# A nanobody against a polymerase beta nucleotidyltransferase domain

The target is a polymerase beta nucleotidyltransferase domain-containing protein from Pseudomonadota: MNPDVSAAHKLIRCSLPPEAAKLWLFGSRARGDARRWSDIDIAVEPLRRLPPGLLAELREMLAESSLLLDVDLVDLSAASPALRNVIKEEGIAWND

The starting binder is a 112-residue nanobody: EVQLVESGGGLVQAGGSLRLSCVASGITLGNGPMAWYRQPPGNERDWVATIWGSRTLYADSVKGRFTVSRDNAKNTLYLQMNSLEPEDTATYYCWDQDHKIWGQGTLVTVSS

The predicted pose of the binder on its target:
């Protein structure tokens, strides 16, 4: 697994335990056609109400981090129906 | 045996301050993600703050009042809590993401 993918997952999970949200890897890394420099696409599926502002803070921290790859963090509950379907069909749920 | 042990909780008046400590034993704390959570009476455990390396992240409800820090020489995670409100009353837990362990909790009661 790419070190940036592992680091992003750990940071998100530290602030969002499994009982609060399901996490999905999606996009090219889930499809298996990612290049080394491909973005990291992560979807958050809330199982209960998320702390207000948490995703915005996580996006900011990830963007300002030493990670080499860009992280796209999507709130699945606010995603378009089309994107939700893609994530459910092609996404890989993280085992935590 | 690997443990996280919180301390520093107690009874405090609204507007007061407390500093919580979370001492690790059986492991050496590094720069990995650690967090503080709290469980108000009769409620679910809520995220409070996360530290990863030198970066910190806070729940909106505590931003500007609480500060998380880590002293690796003392193998300890801290939570400085200022301007405490009755709504901050909870059992506070520390969490180590790399080792997936919780502390036992320390009770903070804020009276008006």

Numbering runs sequentially along each chain, with no antibody scheme. The target site comprises two helical stretches, one bearing K10, L11, C14 and S15, the other L54, E57, L58, M61 and E64, plus nearby loops. Every structure and effect here is computed, not measured. Each round changes the best design so far, called the reference.

## CDR2 and CDR1 against the helices

How does T56S, in CDR2, compare with the starting design in predicted affinity? It comes out ahead and becomes the reference. Threonine and serine both merely graze target M61, but binder W52 gains contact with target L67, and binder R55 with target E64. Removing a methyl group may let the loop settle differently.

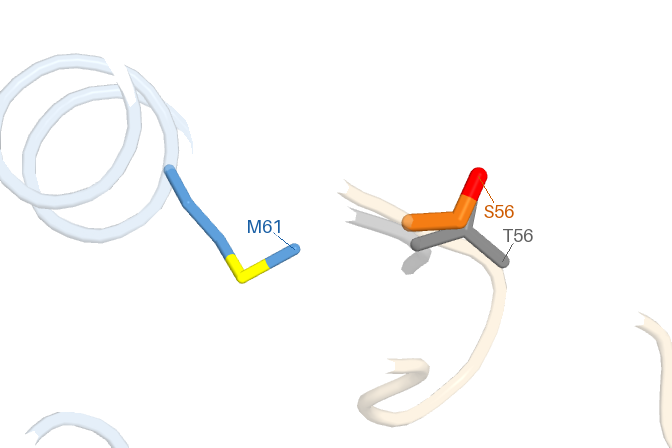
T56S beside target M61, with the old side chain gray, the new one orange and target residues blue. Each close-up shows one of several predicted models, with close polar atoms joined by dashes; some don't hold up in repeat predictions, and the text doesn't count them.

Is P33Y, in CDR1, harmful or helpful to the modelled complex? Very harmful. The proline rests against target K10, L11 and C14, whereas the tyrosine variant cannot be placed reliably. A large aromatic ring probably does not fit where the compact proline does.

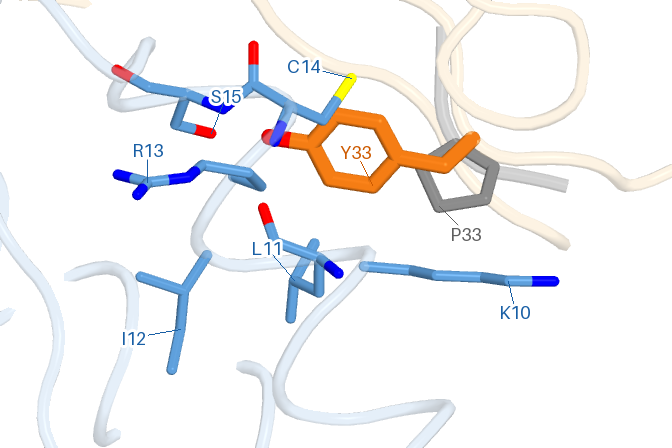
P33Y laid onto the reference pose, with target residues K10 through S15.

If we make L57Y in CDR2, do we lose predicted affinity? Yes, it falls sharply. The leucine lies against target E57, L58 and M61, and with tyrosine no dependable arrangement emerges. This largely nonpolar patch may lack room for a long ring with a polar tip.

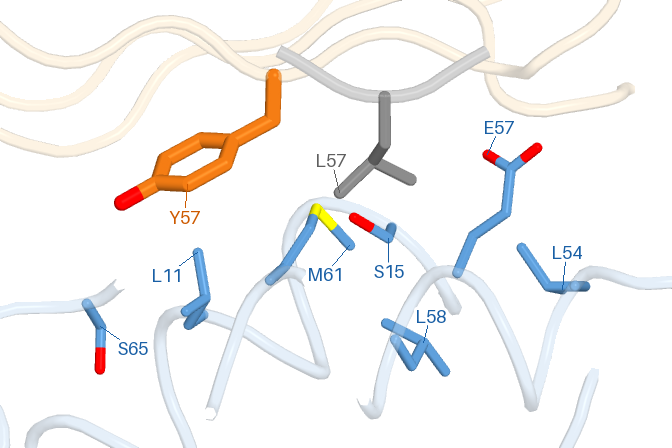
L57Y with target residues including L54, E57, L58 and M61.

What is the expected effect on affinity of R55G, also in CDR2? A large decrease. Arginine contacts target M61 and forms a salt bridge with target E64, while glycine only brushes M61. Binder W52 also loses target M61, and binder D60 loses target P52. The missing charge and a looser backbone could both contribute.

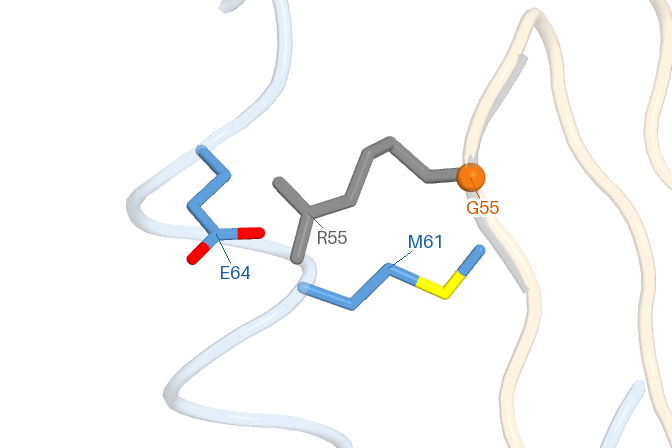
R55G with target M61 and E64.

For predicted binding, is T50I in CDR2 an improvement or a regression? A severe regression. Threonine touches target C14 and hydrogen-bonds to target S15. Isoleucine leaves the binder's placement uncertain, perhaps because it adds bulk, perhaps because it has no hydroxyl.

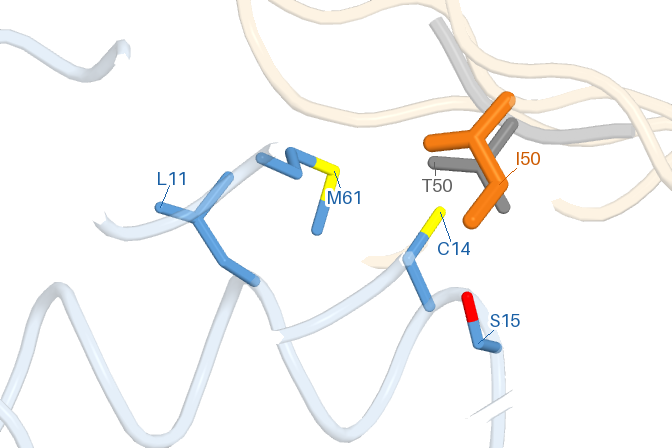
T50I with target L11, C14, S15 and M61.

## Around target K10 and C14

Is W95I, in CDR3, likely to hurt the interaction? Yes, it is predicted to hurt badly. Tryptophan lies against target C14, and the isoleucine variant finds no convincing fit. The broad ring may supply a surface that a smaller, branched side chain cannot.

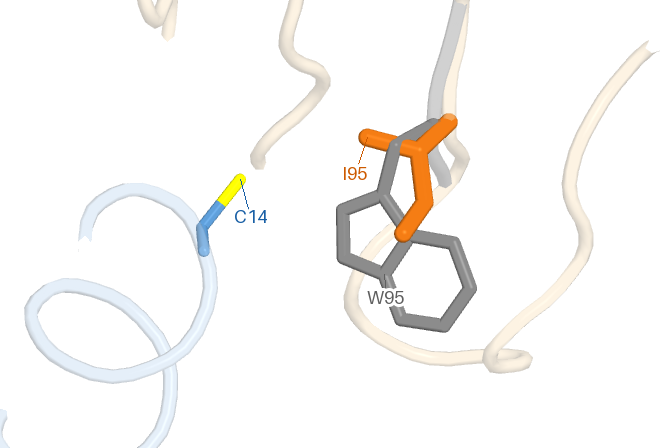
W95I laid onto the reference pose, beside target C14.

How does P33L in CDR1 compare with the reference in computed affinity? It falls far short. Proline's contacts with target K10, L11 and C14 give way to an uncertain complex. Since leucine fails as tyrosine does, being hydrophobic seems insufficient here.

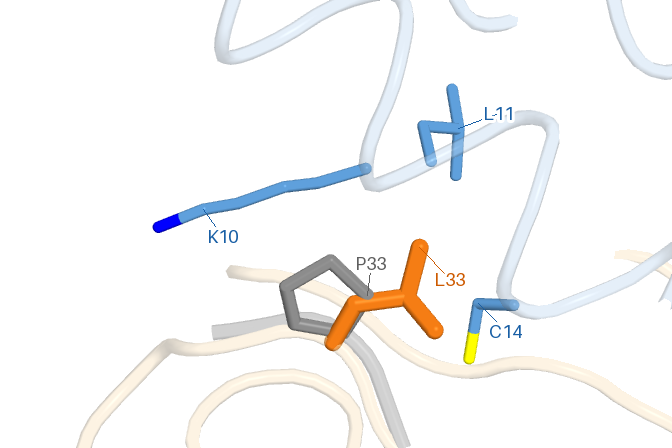
P33L laid onto the reference pose, with target K10, L11 and C14.

Does T50V in CDR2 help or harm the predicted complex? It harms it greatly. The variant has no reliable placement, although valine is nearly threonine's size. Both replacements lack the hydroxyl, which points to the hydrogen bond with target S15, more than bulk beside target C14, as the issue.

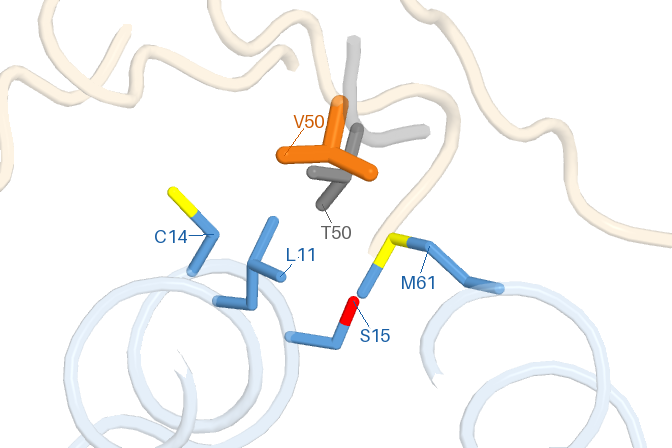
T50V with target L11, C14, S15 and M61.

If we make Q97E in CDR3, do we give up affinity? Yes, the predicted loss is large. Yet glutamate keeps glutamine's contacts with target K10, R13 and C14, including a hydrogen bond to the C14 backbone. Elsewhere, binder D60 loses target P52. These contacts do not readily explain the drop, though partly burying a charge may be costly.

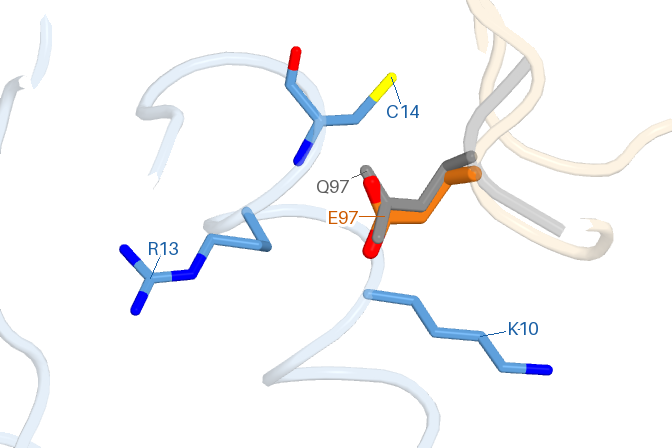
Q97E with target K10, R13 and C14.

What should we expect of affinity with D98R, next door in CDR3? A steep predicted decrease. Aspartate forms a salt bridge with target K10, while the arginine variant has no trustworthy pose. Reversing the charge plausibly turns attraction into repulsion.

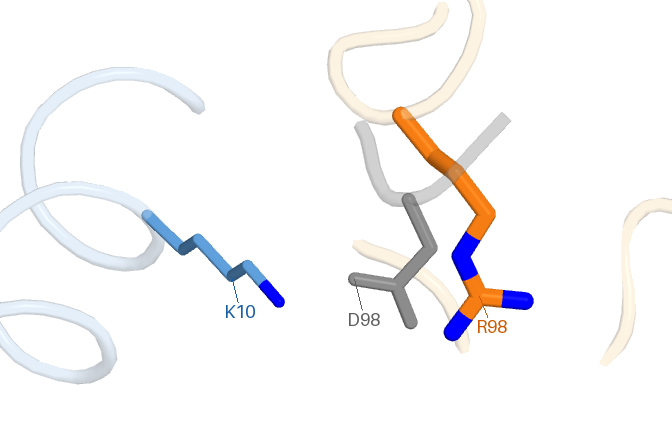
D98R with target K10.

## CDR2 beside target M61

Is L57I a step forward or back for modelled binding? A step forward, and it joins T56S in the reference. Isoleucine meets the same target residues as leucine, E57, L58 and M61, and binder K63 gains packing against target E57. Branching nearer the backbone may suit this strand while preserving the aliphatic fit that tyrosine lacks.

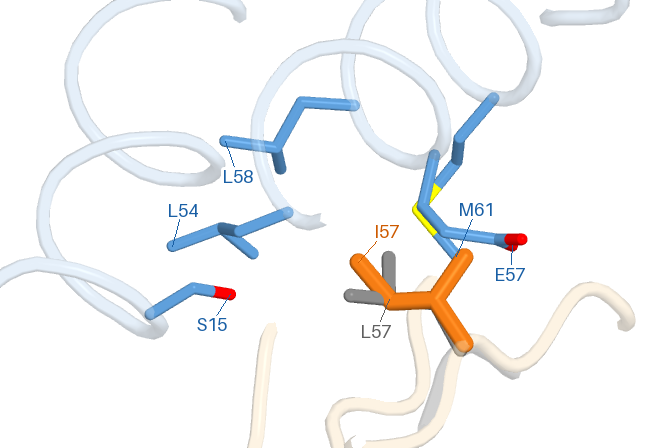
L57I with target residues including E57, L58 and M61.

Would R55K be likely to weaken the interaction? No, it is predicted to stay about the same, so the reference keeps arginine. Lysine retains the salt bridge to target E64, while its packing shifts from E64 to target M61. Set beside the glycine round, this suggests that a long, positive side chain is what counts.

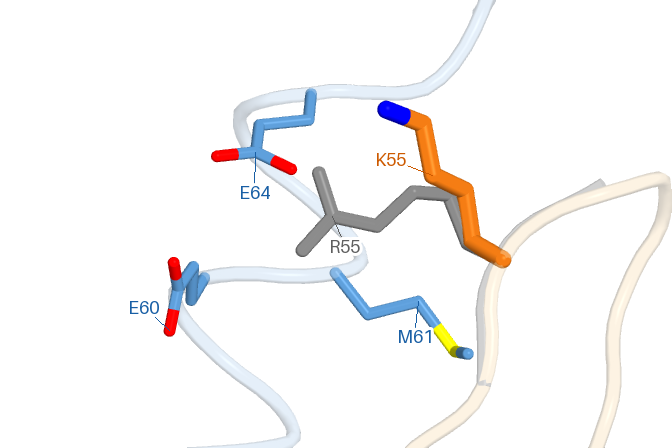
R55K with target E60, M61 and E64.

## Along CDR1 and CDR2

How does A35W, in CDR1, measure up to the reference in predicted affinity? It does much worse. Alanine only just reaches target C14, and with tryptophan the complex is poorly defined. That light contact probably marks a tight space with no room for a large ring.

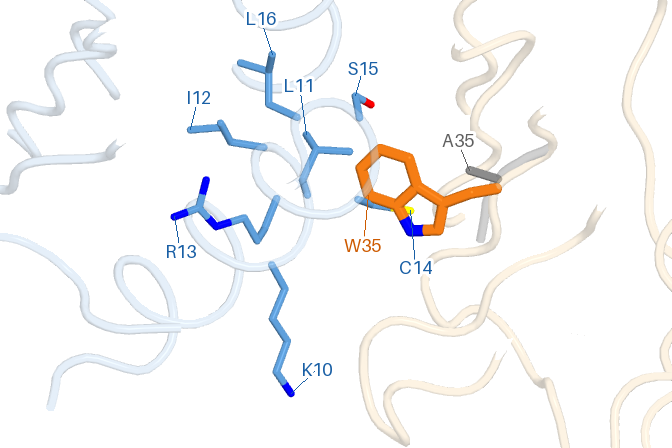
A35W laid onto the reference pose, with target residues K10 through L16.

Is I51Y, in CDR2, harmful or helpful to the computed complex? Helpful, and it is carried forward with T56S/L57I. Neither side chain makes lasting contact with the target, and binder K63 loses its packing against target E57. The contacts leave the gain unexplained, though an effect on CDR2's shape is possible.

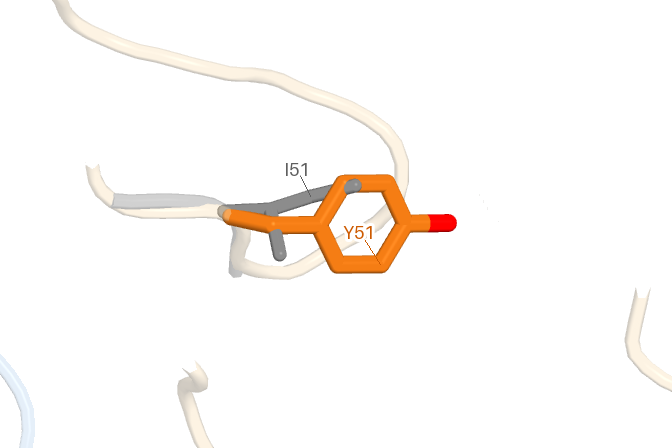
I51Y, with no target residue near enough to be drawn.

If we make S56D in CDR2, does predicted affinity suffer? Yes, heavily. Serine grazes target M61, while aspartate has no consistent target partner. Binder R55 gains salt bridges to target E57 and E60 and contact with target M61, but binder W52 loses target L67. The new charge may rearrange the loop, and extra salt bridges need not mean a better interface.

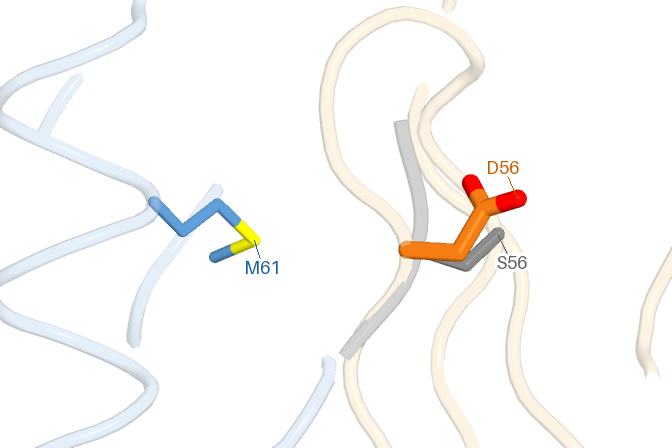
S56D with target M61.

What shift in affinity is expected for P33N in CDR1? A large decrease. Where proline fits against target K10, L11 and C14, asparagine yields no credible placement. Aromatic, aliphatic and polar replacements all fare badly, suggesting that proline's compact ring and constrained backbone matter.

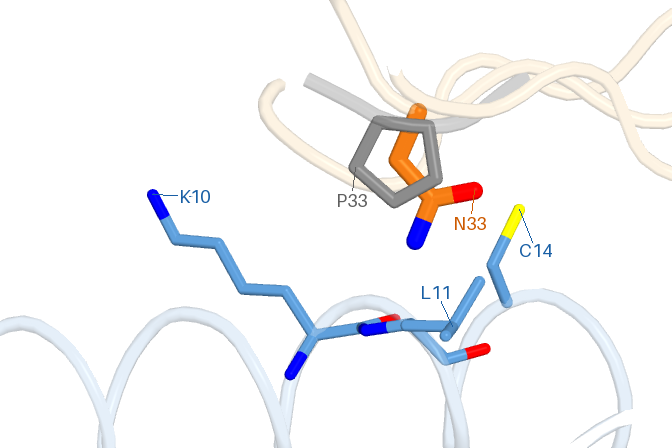
P33N laid onto the reference pose, with target K10, L11 and C14.

## The whole interface

The best design, T56S/L57I/I51Y, has a confidently modelled interface and is predicted to bind far better than the start: EVQLVESGGGLVQAGGSLRLSCVASGITLGNGPMAWYRQPPGNERDWVATYWGSRSIYADSVKGRFTVSRDNAKNTLYLQMNSLEPEDTATYYCWDQDHKIWGQGTLVTVSS

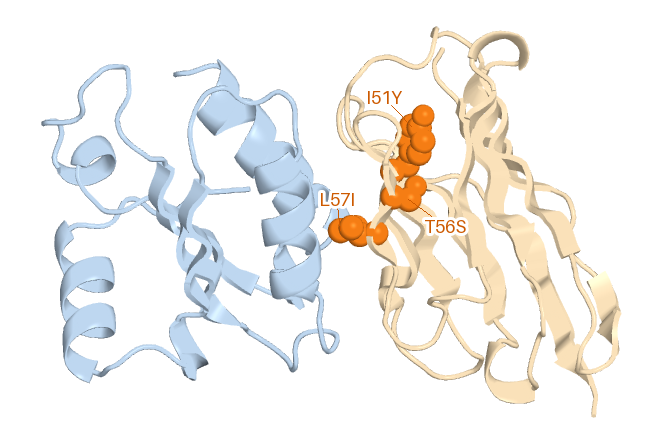
The final complex, with the target pale blue, the binder pale orange and the side chains changed by T56S/L57I/I51Y as orange spheres.

What does this target want? Around target C14, the predictions favor a close fit from binder P33, a small A35, an aromatic W95 and a neutral Q97. They also favor a hydroxyl at binder position 50 for target S15, and an acid at 98 for target K10.

On the other helix, they favor isoleucine at binder position 57 against target L58 and M61, and arginine or lysine at 55 for target E64. Binder S56 and Y51 appear to help indirectly.

Other modelled contacts remain untested. Binder W52 spans target L11, M61 and L67, and binder W47 covers target S15, P51 and L54. Binder Y37 hydrogen-bonds to the target C14 backbone, while binder E44 and K63 pair with target R48 and E57, respectively.

In the binder, the predictions argue against replacing P33, putting large rings at 35 or 57, shrinking W95, removing the hydroxyl at 50 or the side chain at 55, adding acids at 56 or 97, and reversing the charge at 98.